# Fitting a minibinder to a DUF1858 protein

How can a binder cover an oily patch that has positive charges scattered around it? This site, on a DUF1858 domain-containing protein from Lactobacillaceae, mixes methionines, valines and isoleucines with several lysines and a proline-glycine loop. A partner must bury the nonpolar surface without stranding polar groups away from water.

Target sequence: MSQKVIDFEVPIHQLAQEYPDFVDIMYSIGFTKIKVPGMLNTVGKIINLKKGSKAMGIPQDKIAQAFEERGYELKNYDQ

Starting binder, 93 residues: NDEEEDFEDLGENSEEIREMLRLAKEMAKELREQGISSEDLAKHLGTFVIVLAKDKDLSKKQVRKIRNRVVKLLKTERQRRLLRREINDYINQ

The predicted pose of the binder on its target:
Amino acid sequence: MSQKVIDFEVPIHQLAQEYPDFVDIMYSIGFTKIKVPGMLNTVGKIINLKKGSKAMGIPQDKIAQAFEERGYELKNYDQ
Amino acid sequence: NDEEEDFEDLGENSEEIREMLRLAKEMAKELREQGISSEDLAKHLGTFVIVLAKDKDLSKKQVRKIRNRVVKLLKTERQRRLLRREINDYINQ
């Protein structure tokens, strides 16, 4: 059985590649810049969810809740 | 002159700012290869600058320097005006 894990300290690009629903989940909670063309392939390779949370003003708790509601486990989130 | 900053130290974030400029060139190349309109390219580069400026806690002075460098990646004055407007709106909030 495969485990769905969101690691807050890996590049966002990696998470988007691993999980088909990642981008849509982030978009739904207000992380709308993730769909800007070129963003994922440039910025997404050098920022993680902690940095993205800060840059977009979306609390890490909101990100965590959105993924937990969809069955993901979290890593490196514990603040 | 044209605000040339190649020699000048950009403060404590100078290496990170140089990385941002390299990524801006890469993004512009990718968007042109994808056939993104020249107007949308300017908008997306503006968004790129704003997102990274927030991520790296750049000062308004640093953001103006990056704006001036990134605007040179655009080929038309209309594109440059659009990019400046978007970044200036961020700076003046």
């Amino acid at each position: 059985m495969s485990q769905k894990v969101i690691d807050f300290e890996v590049p966002i690009h990696q998470l988007a590649q691993e999980y088909p629903d990642f981008v849509d989940i982030m978009y739904s909670i207000g992380f709308t810049k993730i769909k800007v063309p070129g963003m994922l392939n440039t910025v997404g390779k050098i920022i993680n969810l902690k940095k993205g949370s800060k840059a977009m003003g979306i609390p890490q708790d909101k990100i965590a809740q959105a993924f937990e509601e969809r069955g993901y486990e979290l890593k490196n989130y514990d603040q | 002159n044209d605000e040339e900053e190649d020699f000048e130290d950009l403060g404590e974030n100078s290496e990170e700012i140089r990385e941002m400029l390299r990524l801006a060139k890469e993004m512009a190349k990718e968007l042109r290869e994808q056939g993104i309109s020249s107007e949308d390219l300017a908008k997306h580069l503006g968004t790129f600058v704003i997102v990274l400026a927030k991520d790296k806690d750049l000062s308004k002075k640093q953001v103006r320097k990056i704006r001036n460098r990134v605007v040179k990646l655009l080929k038309t004055e209309r594109q440059r005006r659009l990019l400046r407007r978007e970044i200036n709106d961020y700076i003046n909030q």

Every structure and outcome here is computed, with binding judged from models of the complex and never measured. The binder meets the target mainly through its helices 2 and 3. Each variant is built on the best design so far, called the parent sequence, and compared with it.

## The middle of the site

What do L31K and V51S do together? The binder's Leu31 rests on the target's Pro37, and its Val51 on Met39 and Met56.

Result: The variant ranks worse, and the parent sequence stays. No reliable complex emerges. Both mutations put polar groups against nonpolar surface, a plausible cost, though their effects cannot be separated.

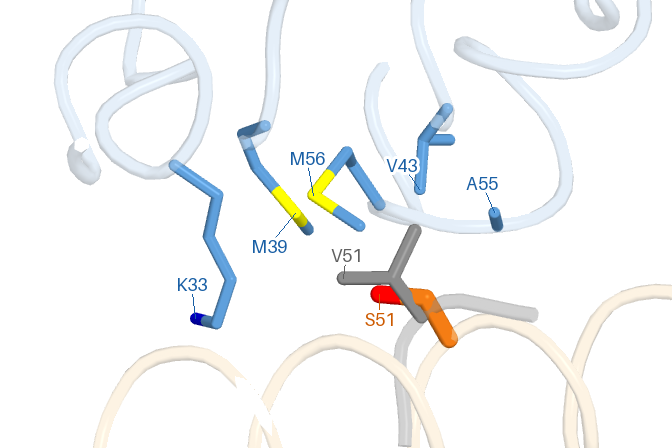
V51S, laid onto the parent's pose near the target's Met39 and Met56, with the old side chain gray, the new one orange and target residues blue. Each close-up shows one of several predicted models, with close polar atoms joined by dashes; the text counts only contacts that most of the models share.

How does the binder fare with L31Q, H44N and L52I? Leu31 touches the target's Pro37, His44 touches Val36 and Pro37, and Leu52 touches Val43.

Result: Predicted binding is about the same, so the mutations are not kept. Gln31 adds a hydrogen bond to the Pro37 backbone, and Ile52 reaches Ile46 as well as Val43. However, Asn44 holds only Val36, and the binder's Val51 loses Met39. Gains and losses may cancel.

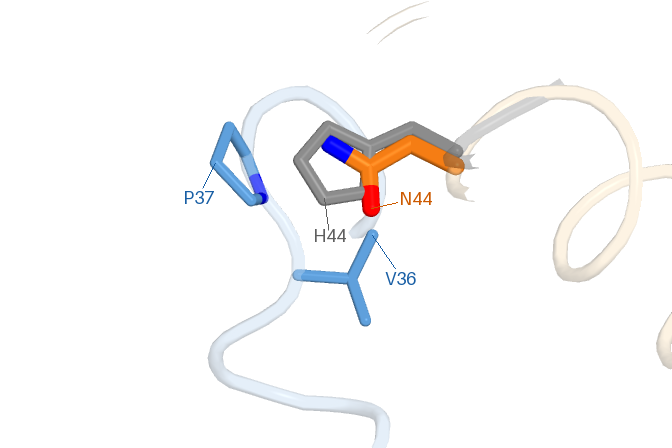
H44N beside the target's Val36 and Pro37.

What happens with L52F alone, which sets a ring where helix 3's leucine meets the target's Val43?

Result: Computed binding goes down, and Leu52 stays. The model cannot place the binder with confidence, so there are no contacts to explain the loss or to show that rings in general are unsuitable here.

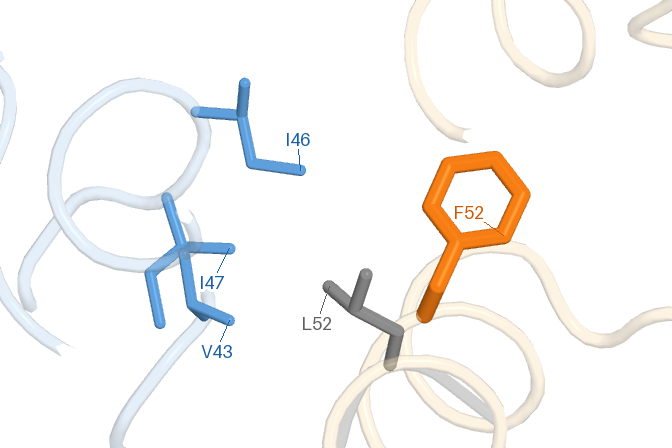
L52F near the target's Val43, Ile46 and Ile47.

What is the effect of M27S, L31F and T47M? The binder's Met27 lies on the target's Gly38, Leu31 on Pro37, and Thr47 on Lys33.

Result: This combination ranks worse and is dropped. Its docking is uncertain. Serine may leave the glycine uncovered, or the larger side chains may crowd their neighbours.

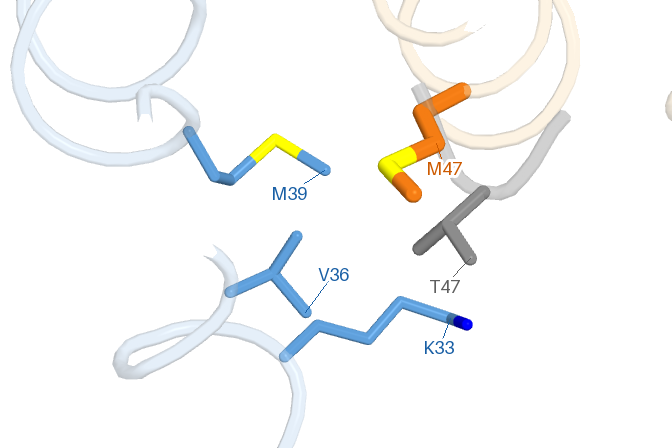
T47M with the target's Lys33, Val36 and Met39.

## Helix 3 and the target's methionines

Where do V51I, L52I and D55G take the design? Val51 sits against the target's Met39 and Met56, Leu52 against Val43, and Asp55 against Lys51.

Result: Predicted binding is far stronger, and this becomes the parent sequence. Ile51 keeps both methionines and adds Lys33, Ile52 adds Ile46, and Gly55 only grazes the target. Elsewhere, the binder's Glu30 gains Gly38, Phe48 gains Thr42 and Lys56 gains Ile46, while His44 loses Pro37.

A slightly larger hydrophobic residue at 51 and no side chain at 55 may let the helix seat more snugly. L52I has already appeared in a neutral variant, and no single mutation can take the credit.

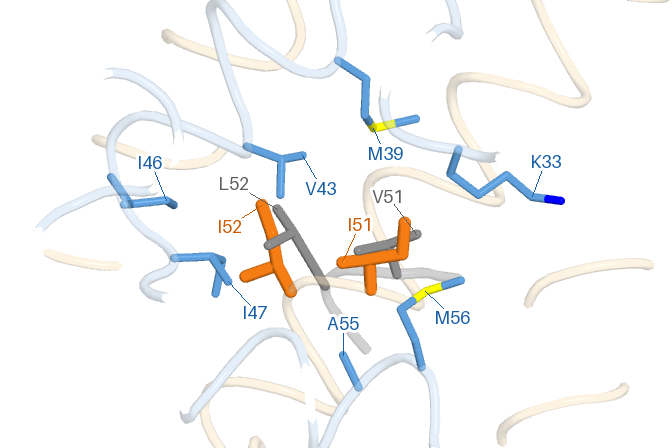
V51I and L52I among the target's Lys33, Met39, Val43, Ile46 and Met56.

What follows from T47Q, I51W and D57Y? Thr47 now touches the target's Lys33 and Met39, and Ile51 touches those and Met56. Asp57, in the following loop, forms a salt bridge with the target's Lys54.

Result: The variant ranks far worse and is set aside. No dependable pose is found. Tryptophan may be too bulky for the space by the methionines, and tyrosine cannot form the salt bridge. Gln47 may also contribute.

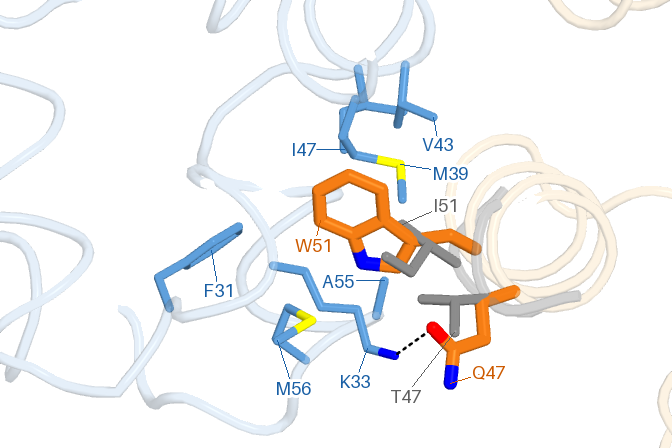
I51W and T47Q near the target's Phe31, Lys33, Met39 and Met56.

## Ile46 and the lysine-bearing rim

How do E19R and L23Y affect helix 2? Glu19 just brushes the target's Ile46, while Leu23 lies against Thr42 and Ile46.

Result: Computed binding goes down, leaving the parent sequence in place. Arg19 remains marginal, and Tyr23 adds Lys45 to the leucine's contacts. The contacts alone do not explain the drop, though swapping an acid for a base may be unfavorable near the target's lysines.

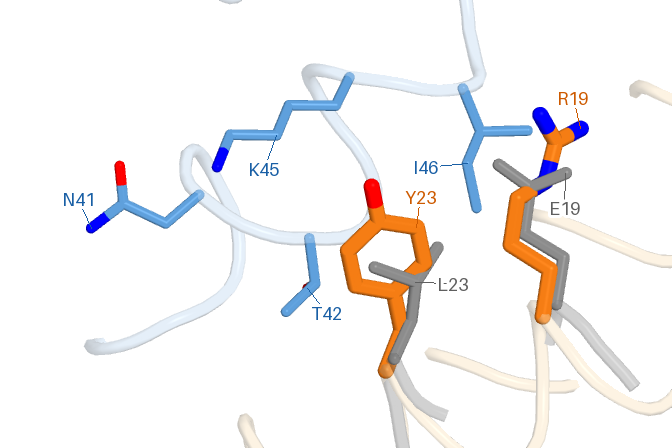
L23Y and E19R beside the target's Thr42, Lys45 and Ile46.

What about M20Y, at a helix 2 position that has no consistent contact with the target?

Result: Predicted binding is stronger, and Tyr20 joins the parent sequence. It settles against the target's Ile46, although the binder's Phe48 loses Thr42. The broad ring probably shields more of the isoleucine from water, extending the hydrophobic interface.

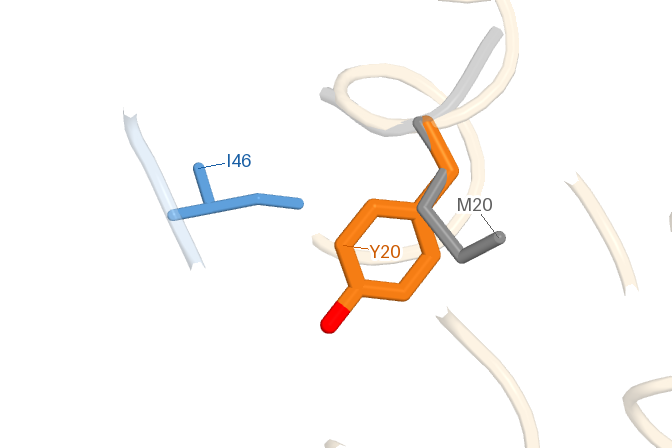
M20Y next to the target's Ile46.

Does K54R make a difference? The binder's Lys54 leans on the target's Ala55.

Result: The ranking is essentially unchanged, so lysine stays. Arg54 keeps the contact and adds a hydrogen bond to the Ala55 backbone. At the edge of an interface, such a bond may merely replace one with water.

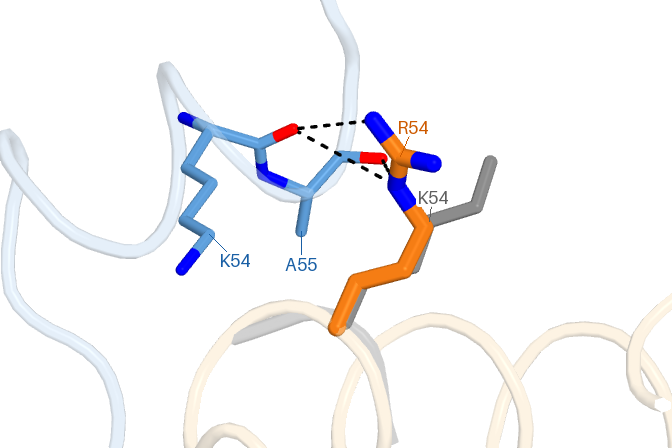
The binder's K54R beside the target's Lys54 and Ala55.

What does L23R do where the binder's leucine covers the target's Thr42 and Ile46?

Result: Predicted binding is far weaker, and Leu23 is retained. Arg23 keeps those contacts but also lies against Lys45, bringing positive charges together. Repulsion is a likely cost. Tyrosine here was also part of a weaker prediction, so a compact nonpolar side chain may simply fit better.

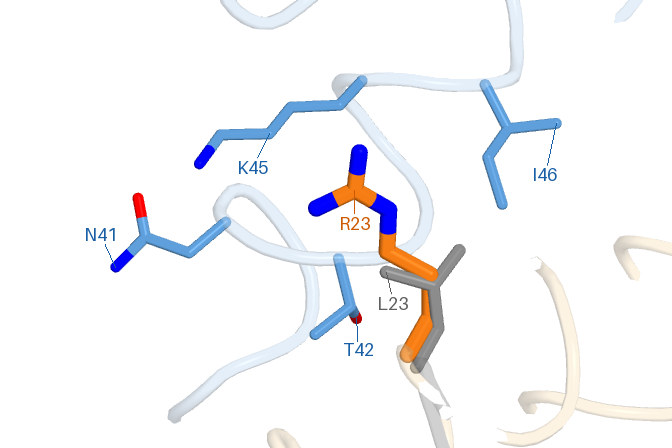
L23R near the target's Thr42, Lys45 and Ile46.

## Around Gly38, Asn41 and Val43

How do E30M and I52A compare with the parent sequence? Glu30 touches the target's Gly38, and Ile52 spans Val43 and Ile46.

Result: They rank far worse and are discarded. Met30 touches Gly38 and Asn41, but Ala52 loses Val43 and scarcely reaches Ile46. A gap over this hydrophobic pair is the likelier cause, although removing the glutamate's charge could matter too.

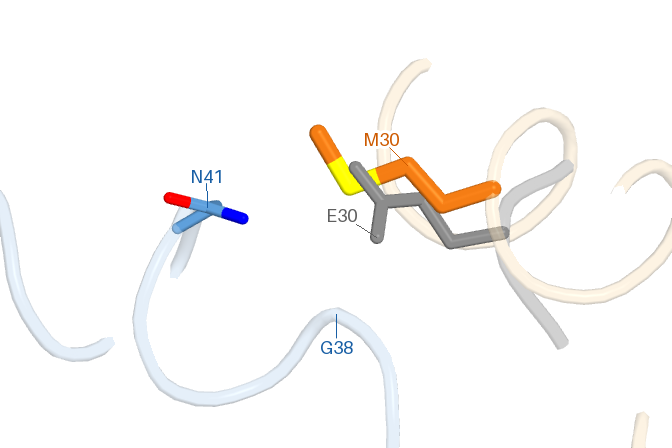
E30M beside the target's Gly38 and Asn41.

What comes of M27N? The binder's Met27 now lies across the target's Gly38 and Met39.

Result: Computed binding goes down sharply, so the parent sequence stands. Asn27 hydrogen-bonds to the Gly38 backbone but gives up the methionine's packing. The binder's Glu30 also loses Gly38, while Asp57 gains packing on the target's Lys54. Asparagine is probably too short to cover this surface, and its hydrogen bond does not compensate.

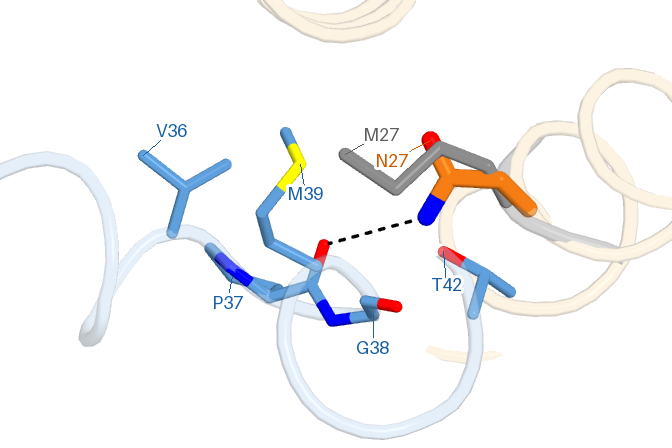
M27N facing the target's Pro37, Gly38, Met39 and Thr42.

And M27Q with I52Y? Met27 covers the target's Gly38 and Met39, and Ile52 covers Val43 and Ile46.

Result: The variant ranks better and becomes the parent sequence. Gln27 lies on Gly38 and Thr42 and hydrogen-bonds to Asn41, while Tyr52 keeps Val43 and Ile46. The binder's Glu16 gains Ile46, Leu23 gains Lys45 and His44 regains Pro37. Meanwhile its Glu30 loses Gly38, Gln34 loses Pro37 and Phe48 loses Val43.

Glutamine is one carbon longer than asparagine, which may let it both pack and bond, but neither mutation is tested alone. The contacts do not reveal why tyrosine is accommodated at 52 when phenylalanine, in a different parent sequence, was not.

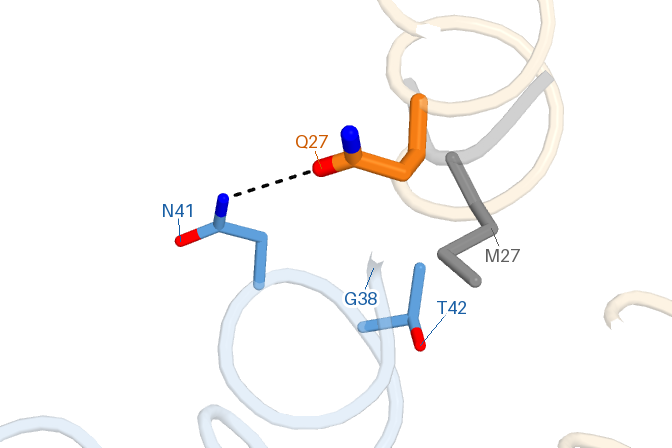
M27Q with the target's Gly38, Asn41 and Thr42, the old binder laid onto the new pose.

## The end of helix 3 and the face of helix 2

What changes with K54R, K56R and D57N? The binder's Lys54 touches the target's Ala55, its Lys56 touches Ile47, and its Asp57 packs and forms a salt bridge with the target's Lys54.

Result: Predicted binding holds about level, and nothing is carried forward. Arg54 stays on Ala55, Arg56 moves against the like-charged Lys51, and Asn57 loses the salt bridge. These apparent costs have little net effect, perhaps because water screens charges at this edge.

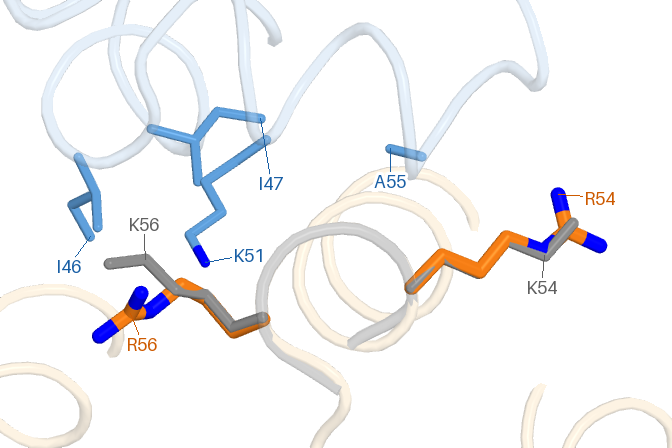
K56R and K54R near the target's Ile47, Lys51 and Ala55.

How does the design respond to A24R and K54Q? Ala24 only skims the target's Thr42, and the binder's Lys54 rests on Ala55.

Result: It ranks far worse, and the parent sequence remains. The binder finds no trustworthy placement. A long, charged residue at 24 may not fit so near the target, but the glutamine's effect cannot be excluded.

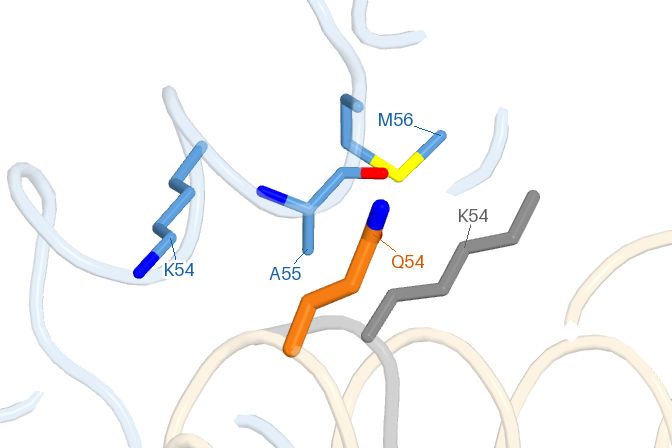
The binder's K54Q beside the target's Lys54, Ala55 and Met56.

What do E16R, A24K and Q27E bring? Glu16 touches the target's Ile46, Ala24 lightly meets Thr42, and Gln27 lies on Gly38 and Thr42 while bonding to Asn41.

Result: Predicted binding is far weaker, and the variant is rejected. The modelled arrangement is unreliable. Position 24 again carries a long, basic residue, and Glu27 may bury a charge where a neutral amide sat. Arg16 could also be unfavorable near the target's lysines.

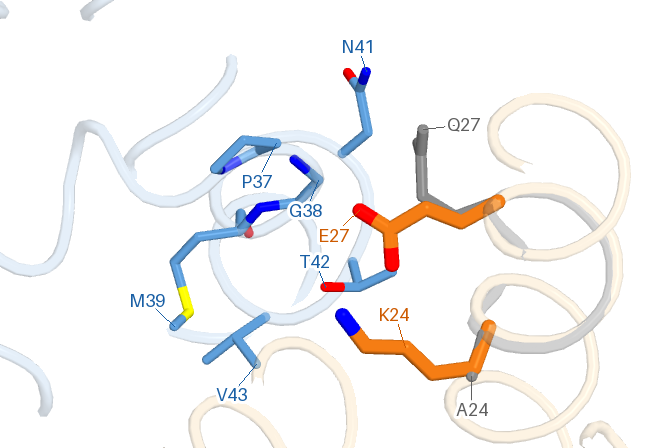
Q27E and A24K, laid onto the parent's pose near the target's Gly38, Asn41 and Thr42.

## The whole interface

The best design carries M20Y, M27Q, V51I, L52Y and D55G. It ranks far better than the start, and its interface is predicted with confidence.

Final sequence: NDEEEDFEDLGENSEEIREYLRLAKEQAKELREQGISSEDLAKHLGTFVIIYAKGKDLSKKQVRKIRNRVVKLLKTERQRRLLRREINDYINQ

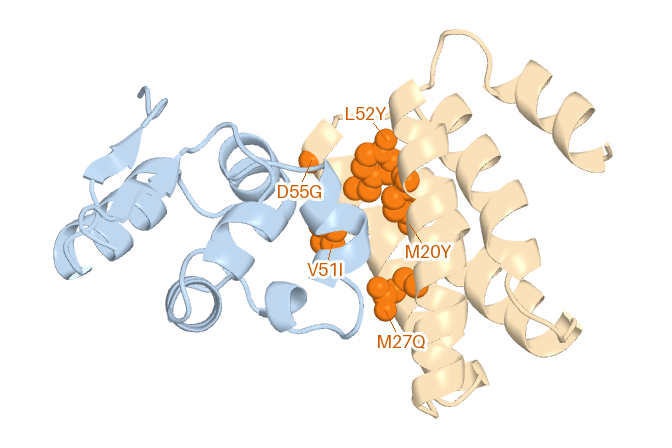
The final complex, with the target pale blue, the binder pale orange and the side chains that differ from the start as orange spheres.

What does this target want from a binder? The predictions favor broad hydrophobic cover of the target's Val43 and Ile46: tyrosine at binder position 20, leucine at 23, and a substantial side chain such as isoleucine or tyrosine at 52. They also favor a medium-sized hydrophobic residue at 51 against Met39, accompanied here by glycine at 55. Position 27 seems to need a long, uncharged side chain over Gly38, with glutamine also reaching Asn41.

The binder's Leu31, His44, Thr47 and Phe48 complete the cover from the target's Lys33 to Thr42, though none is tested alone. Binder positions 54, 56 and 57 appear more tolerant of conservative changes.

The predictions argue most directly against arginine at 23, beside the target's Lys45, and asparagine at 27. Combined mutations also caution against long basic residues at 24, an acid at 27, serine or tryptophan at 51, and alanine at 52. In these models, an added hydrogen bond does not make up for lost packing.